Side-chain replacements in a nanobody against a Coprobacillaceae DUF3592 protein

The starting design is a 116-residue nanobody (VHH) modelled against a surface made mostly of strands on its target, a DUF3592 domain-containing protein from Coprobacillaceae. All structures and changes in binding described here are computed, and none is measured.

Target sequence, possibly one domain of the protein: MTETTGSIINIVNTGQVITLTVKYIVDHHVYSFKEEAVLKPARQLLLFKSKRKVPVLGTLRVGQEVTVYYDEKHPSTAYLKDNAR

Starting nanobody: QLQLVESGGGLVQAGGSLRLSCTASGSIFAMGWFRQGPGKEREFVAYIGSASGKTYYADSVKGRFTISRDNAKNTLYLQMNSLKSEDTAVYYCAAYAMEEGVDIVWGKGTRVTVSS

Folding the sequences together gives this model.
Amino acid sequence: MTETTGSIINIVNTGQVITLTVKYIVDHHVYSFKEEAVLKPARQLLLFKSKRKVPVLGTLRVGQEVTVYYDEKHPSTAYLKDNAR
Amino acid sequence: QLQLVESGGGLVQAGGSLRLSCTASGSIFAMGWFRQGPGKEREFVAYIGSASGKTYYADSVKGRFTISRDNAKNTLYLQMNSLKSEDTAVYYCAAYAMEEGVDIVWGKGTRVTVSS
């Protein structure tokens, strides 16, 4: 897998799922993929459980740059760096 | 809507220099230049990432052409030095659009003619 910089071009929040659309360029050709944003508990203090969840990637916005891992032999096969617990 | 306006083309002698400009209106994540010579297909010349500023060049222009961007003016530049007759082409500004389903938006092109 090889690393490149991509951009979030769309964010769809259904209330249960946050889906990101990401664009990136490999050898001047444009690629994109959709990926579900992974969530984590929004903790502040260990004494208090929080039901609120936030993206592992932080505050998401359209235009945000993200690191993309892609397959050099099949560049359309790709996923986001750090979108995991 | 995303729109591109190119300028700077013209007639220049071999060995000379020329600077192309392209002003974009709208949201883009990368910009670049392509060119189409007489009887040839459109080919990649260079691109630059909007936020990263990272540059990429076709082998045929490395060391002679420099792509740059002024983010404050939303303007893309191509400095072309040591021009050769093989560089004669219509040069197209290209924007890698943020819009889903749109890959590249093209300018009208600006003609560069390199004479001996």
């Amino acid at each position: 897998m090889t690393e490149t910089t991509g951009s979030i071009i769309n964010i769809v929040n259904t209330g249960q799922v946050i889906t990101l659309t990401v664009k990136y360029i490999v050898d001047h050709h444009v690629y994109s993929f959709k990926e579900e944003a992974v969530l984590k508990p929004a903790r502040q203090l260990l004494l208090f459980k929080s039901k609120r969840k936030v993206p592992v990637l932080g505050t998401l916005r359209v235009g945000q740059e993200v690191t993309v891992y892609y397959d050099e032999k099949h560049p359309s096969t790709a996923y986001l760096k750090d979108n995991a617990r | 809507q995303l729109q591109l306006v190119e300028s700077g083309g013209g007639l220049v002698q071999a060995g000379g220099s020329l600077r192309l400009s392209c002003t974009a209106s709208g949201s883009i994540f990368a910009m670049g230049w392509f060119r189409q010579g007489p009887g040839k297909e459109r080919e990649f010349v260079a691109y630059i990432g909007s936020a990263s500023g990272k540059t990429y060049y076709a082998d045929s222009v490395k060391g002679r052409f420099t792509i740059s961007r002024d983010n404050a003016k939303n303007t893309l530049y191509l400095q072309m030095n040591s021009l050769k007759s093989e560089d004669t082409a219509v040069y197209y500004c290209a924007a890698y659009a943020m819009e889903e389903g749109v890959d590249i938006v093209w300018g009208k092109g600006t003609r560069v003619t390199v004479s001996s």

Numbering is sequential along each chain and follows no antibody scheme. The nanobody's Phe29, Tyr47 and Tyr96 gather around target Ile25, while its Phe34 and Phe44 meet target His28. Its third binding loop makes backbone hydrogen bonds to target Lys23, and its second lies against target Glu65. Each round alters the running best, initially this design.

Round 1 makes the replacement Tyr47→Ser, at a ring that rests against target Ile25 and His28. The change is predicted to weaken binding, so the starting design stays. The variant cannot be placed reliably on the target, probably because serine is too small to cover the surface that the ring does.

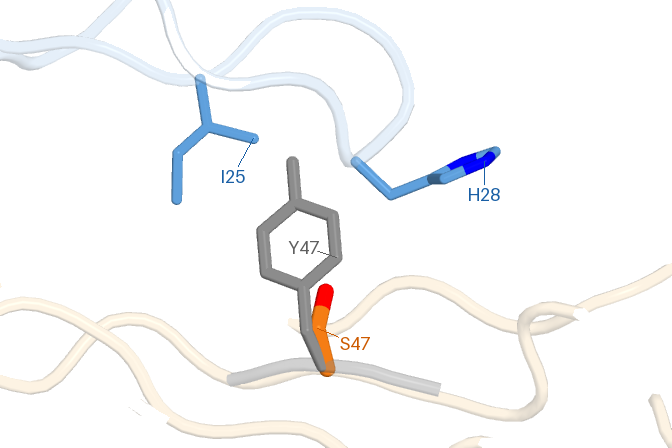
Tyr47→Ser overlaid on the earlier pose, with the old side chain gray, the new one orange and target Ile25 and His28 blue. Here and below, any dashes link polar atoms that lie close in one sampled model; the text counts only contacts that most of the models share.

Round 2 tries Ser50→Trp, where the serine has no consistent contact with the target. This is expected to enhance affinity greatly, and Trp50 enters the running best. The tryptophan only grazes target Glu65, so its contacts do not explain a gain of this size.

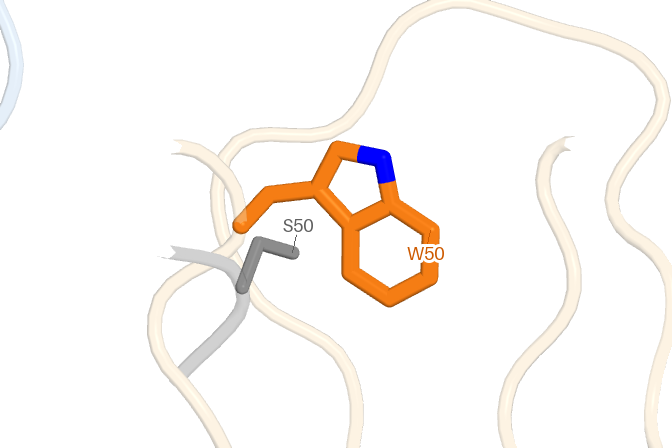
Ser50→Trp, with no target residue near enough to be drawn.

Round 3 combines Gly49→Asp and Tyr96→Trp. The glycine has no regular partner, while the tyrosine lies on target Ile25 and Val30. The pair is far inferior by the score and is dropped. No dependable binding geometry emerges. Aspartate might be repelled by target Glu65, or tryptophan might be too bulky for its site, but the two effects cannot be separated.

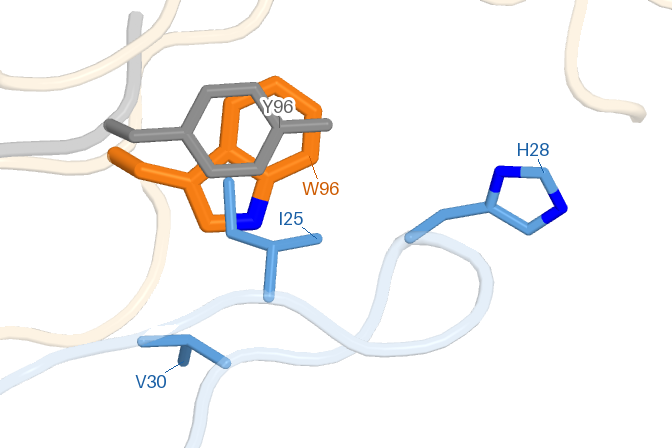
Tyr96→Trp beside target Ile25, His28 and Val30.

Round 4 tests Glu99→Phe at a residue whose backbone hydrogen-bonds to target Lys23. Predicted binding is essentially unchanged, and Glu99 stays. The backbone bond survives, which may be why such different side chains are interchangeable. Elsewhere, binder Glu100 gains a hydrogen bond to target Thr21 and binder Asp103 a salt bridge to target Lys23, with no net benefit.

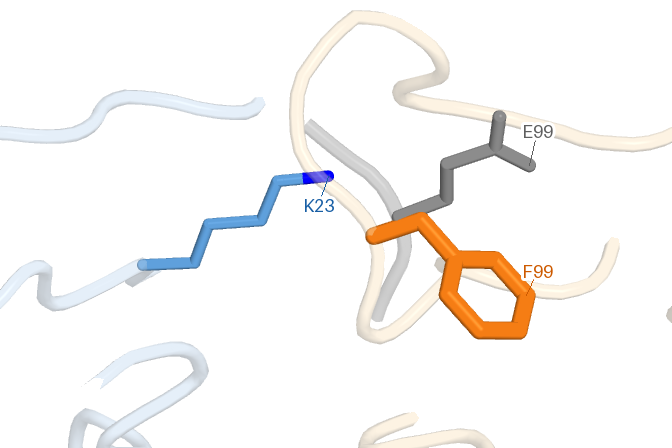
Glu99→Phe next to target Lys23.

Round 5 pairs Ser52→Gly with Ala97→Thr. The serine hydrogen-bonds to target Glu65 through both backbone and side chain, and the alanine's backbone bonds to target Lys23. Together the replacements are predicted to strengthen binding, and both are carried forward. Each position keeps its backbone bond, and binder Glu100 and Asp103 gain the same interactions as in round 4. Those brought no benefit there, so the contacts do not fully explain the gain, and this round credits neither replacement alone.

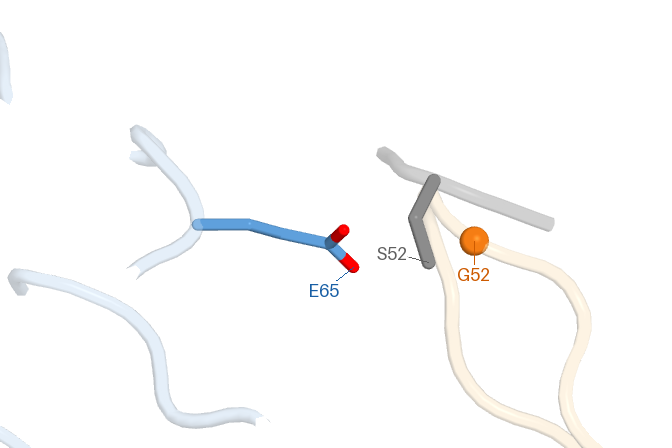
Ser52→Gly with target Glu65.

Round 6 introduces Asp103→Leu. In the running best, this aspartate forms a salt bridge with target Lys23 and touches target Val30. The replacement is expected to reduce affinity sharply and is discarded. The variant has no reliable placement. Leucine is close to aspartate in size but uncharged, so the loss of the lysine's charge partner is a likely cause.

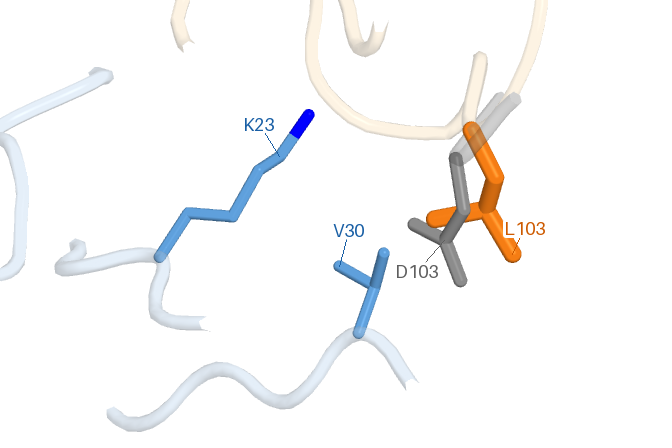
Asp103→Leu near target Lys23 and Val30.

Round 7 makes Asp103→Ser, again changing the partner of target Lys23 and Val30. It is predicted to impair binding severely, and Asp103 remains. Once more the model settles on no trustworthy arrangement. Polarity alone seems insufficient here, since a short, neutral hydroxyl cannot reproduce a carboxylate's attraction to lysine.

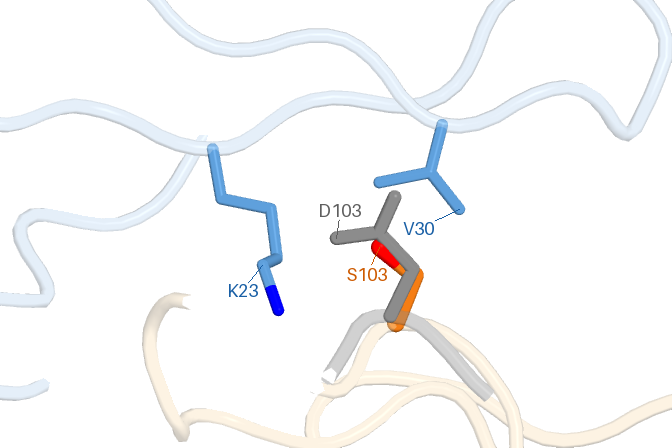
Asp103→Ser near target Lys23 and Val30.

Round 8 tries Tyr96→Ile. The tyrosine covers target Ile25 and Val30 and hydrogen-bonds to the backbone of target His28. The variant is far inferior by the score and is set aside. Its position on the target is uncertain, but isoleucine lacks both the ring's reach and its hydroxyl, which suggests that this site needs more than hydrophobicity.

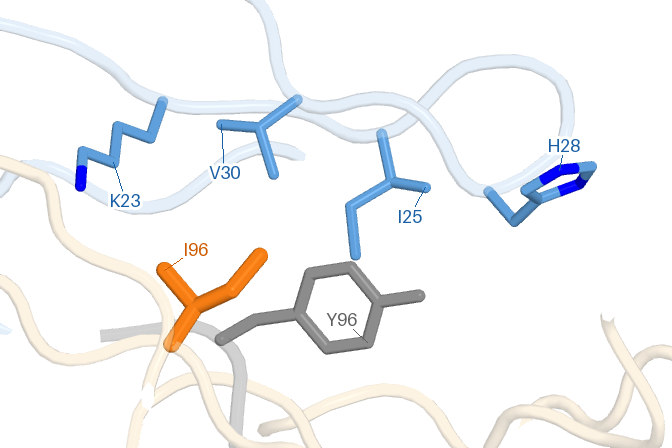
Tyr96→Ile overlaid on the earlier pose, with target Lys23, Ile25, His28 and Val30.

Round 9 tests Gly49→Met, where the glycine makes no lasting contact. This is predicted to improve binding greatly, and Met49 joins Trp50, Gly52 and Thr97 in the running best. The methionine lies across target Thr5, Gly6 and Glu65, although binder Glu100 loses its hydrogen bond to target Thr21. A flexible, uncharged side chain probably fills space that glycine leaves empty.

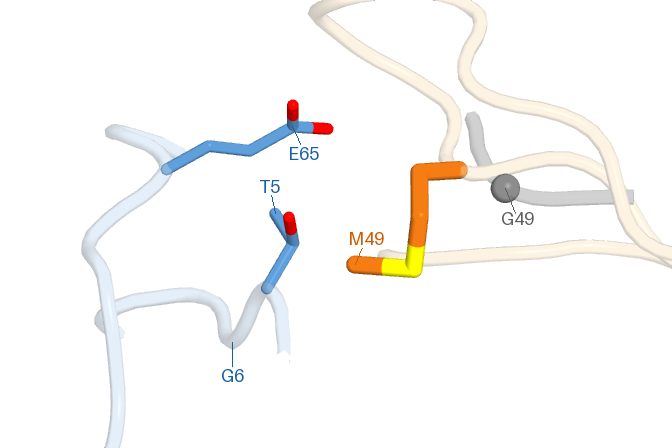
Gly49→Met with target Thr5, Gly6 and Glu65.

Round 10 makes Asp103→Tyr at the residue that pairs with target Lys23 and leans on target Val30. Binding is predicted to weaken, so the aspartate is retained. Tyrosine still meets target Val30, and binder Glu100 regains its bond to target Thr21, but the salt bridge is gone. Nonpolar contact apparently does not make up for the missing charge.

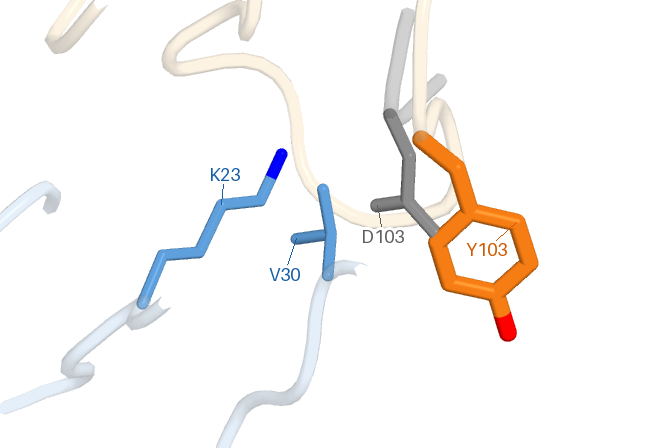
Asp103→Tyr beside target Lys23 and Val30.

Round 11 introduces Ala51→Val. The alanine sits against target Glu65 and makes a backbone hydrogen bond to it. The two designs are about level by the score, and Ala51 stays. Valine keeps both interactions and adds none, so its extra bulk seems to be accommodated without being useful.

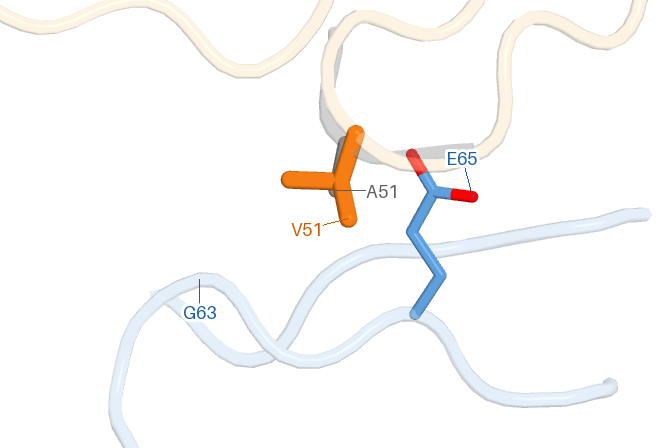
Ala51→Val with target Gly63 and Glu65.

Round 12 combines Glu100→Met and Asp103→Thr. The glutamate touches target Thr21 and forms a salt bridge with target Lys34, while the aspartate engages target Lys23 and Val30. The combination is expected to reduce affinity and is not kept. Methionine contacts target Ile9 and Thr21, and threonine contacts target Val30, but both salt bridges disappear. That loss is the likely cost, though the change at binder position 103 could account for it alone.

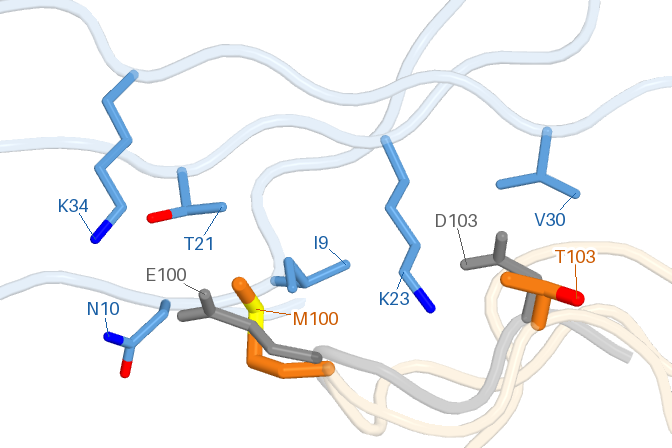
Glu100→Met and Asp103→Thr among target Ile9, Asn10, Thr21, Lys23, Val30 and Lys34.

Round 13 tries Phe29→Ile, at a ring that spans target Ser7, Lys23 and Ile25. This is predicted to impair binding, and Phe29 remains. The isoleucine reaches target Ser7 and Lys23 but not Ile25. Binder Met49 also loses touch with target Gly6, and binder Asp103 loses its salt bridge, suggesting that the broad ring helps seat other parts of the interface.

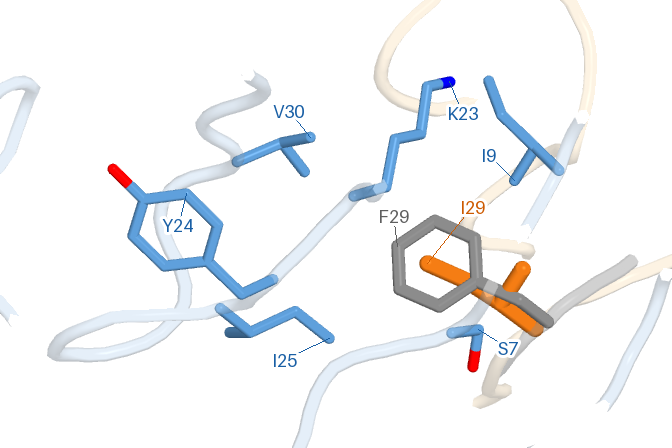
Phe29→Ile among target Ser7, Ile9, Lys23, Tyr24, Ile25 and Val30.

Round 14 pairs Ala51→Gly with Val102→Asp. The alanine touches target Glu65 and bonds to it through the backbone, and the valine's backbone bonds to target Lys23. The variant is inferior by the score, leaving the running best unchanged. Gly51 retains only the backbone bond. Asp102 now lies against target Val30, binder Gly101 takes over the bond to target Lys23, binder Asp103 loses both its partners, and binder Glu100 leaves target Thr21. A shifted third loop may be responsible, but the lost methyl group at position 51 could also matter.

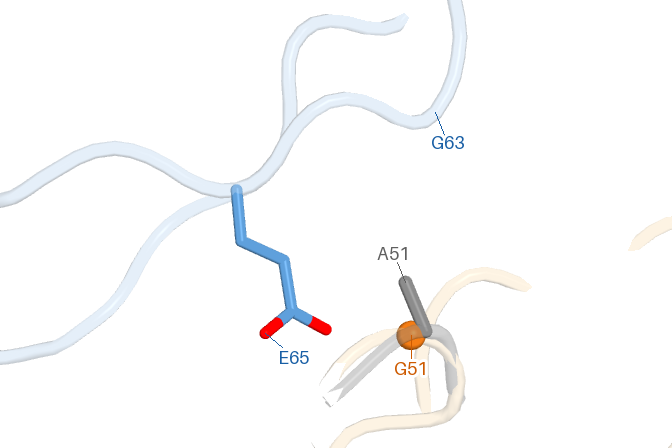
Ala51→Gly with target Gly63 and Glu65.

Round 15 makes Gly52→Ser, restoring the starting residue where glycine has a backbone hydrogen bond to target Glu65. Expected affinity is about the same, and Gly52 stays. Serine adds a side-chain bond to that glutamate, perhaps worth little because water competes for both groups. The result hints that Thr97 matters more in round 5, although the background now includes Met49.

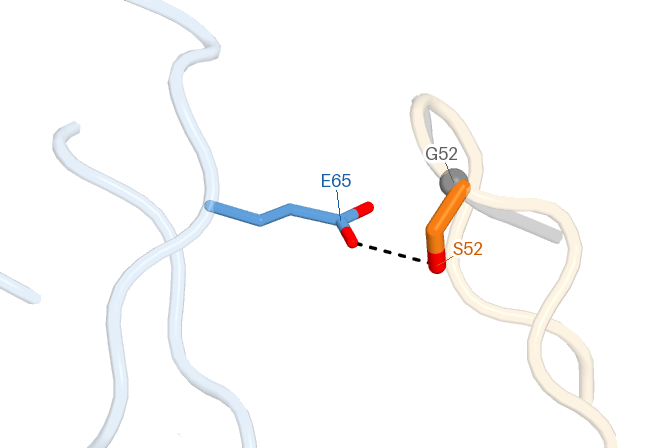
Gly52→Ser next to target Glu65.

Round 16 tests Tyr56→Ser, where the ring only brushes target Thr4 and Thr5. Predicted binding hardly changes, and Tyr56 is retained. Serine has no persistent contact with the target, so this position probably lies at the rim and contributes little.

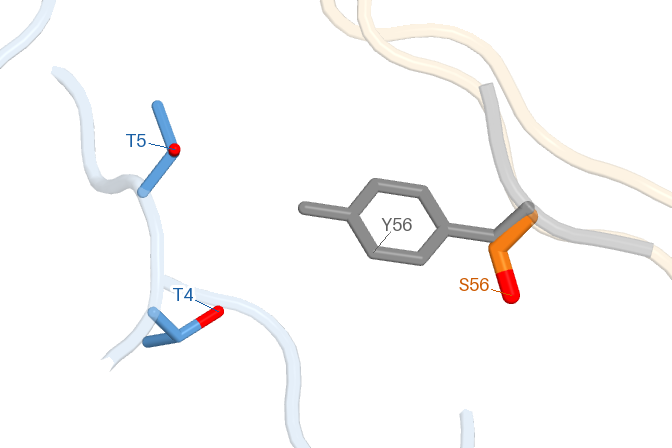
Tyr56→Ser near target Thr4 and Thr5.

Round 17 introduces Met49→Lys, at the side chain lying across target Thr5, Gly6 and Glu65. The replacement is predicted to weaken binding, and Met49 stays. Lysine hydrogen-bonds to target Thr4 and the backbone of target Thr5. Binder Tyr47 and Tyr96 gain contacts with target His28, as does binder Glu100 with target Ile9. However, binder Ala51 and Gly52 lose their backbone bonds to target Glu65, and binder Ile104 parts from target Val30. Satisfying the charged tip may tilt the nanobody at the expense of its second loop.

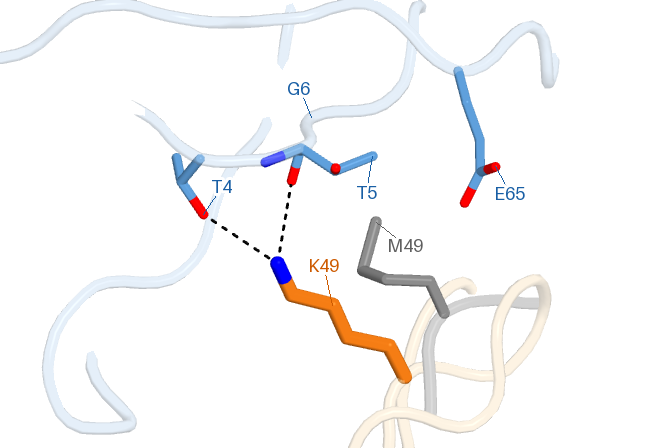
Met49→Lys with target Thr4, Thr5, Gly6 and Glu65.

The best design overall is the one from round 9, carrying Gly49→Met, Ser50→Trp, Ser52→Gly and Ala97→Thr. It is far superior to the start by the score, and its interface is modelled with confidence.

Its sequence is: QLQLVESGGGLVQAGGSLRLSCTASGSIFAMGWFRQGPGKEREFVAYIMWAGGKTYYADSVKGRFTISRDNAKNTLYLQMNSLKSEDTAVYYCAAYTMEEGVDIVWGKGTRVTVSS

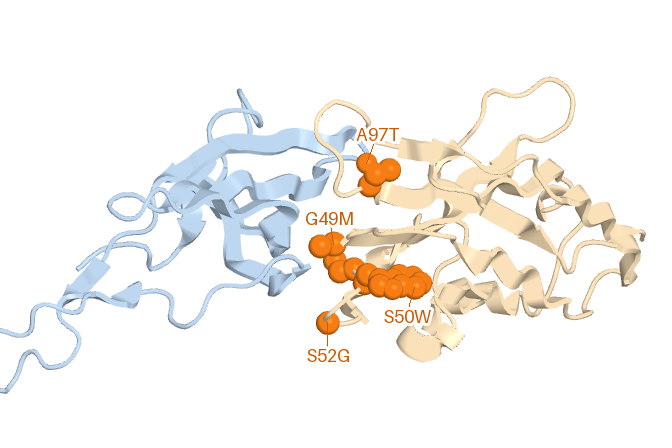
The whole final complex, with the target pale blue, the nanobody pale orange and the side chains that differ from the start as orange spheres.

Against this target, the predictions favor aromatic rings around target Ile25, supplied by binder Phe29, Tyr47 and Tyr96, with binder Phe34 and Phe44 (neither varied) against target His28. They favor aspartate at binder position 103 opposite target Lys23, a residue also held by the backbone of binder positions 97, 99 and 102. Binder Glu100 pairs with target Lys34, though its separate value is untested. Near target Thr5, Gly6 and Glu65, they prefer a long, uncharged methionine at binder position 49 and intact backbone bonds from positions 51 and 52. Tryptophan at binder position 50 is strongly favored and threonine at 97 may help, for reasons the contacts leave open.

The predictions tolerate the single replacements tried at binder positions 51, 52, 56 and 99, where contact is marginal or largely through the backbone. They argue against trading the central rings for smaller side chains, removing the negative charge at position 103, or placing lysine, and possibly any charged residue, at position 49.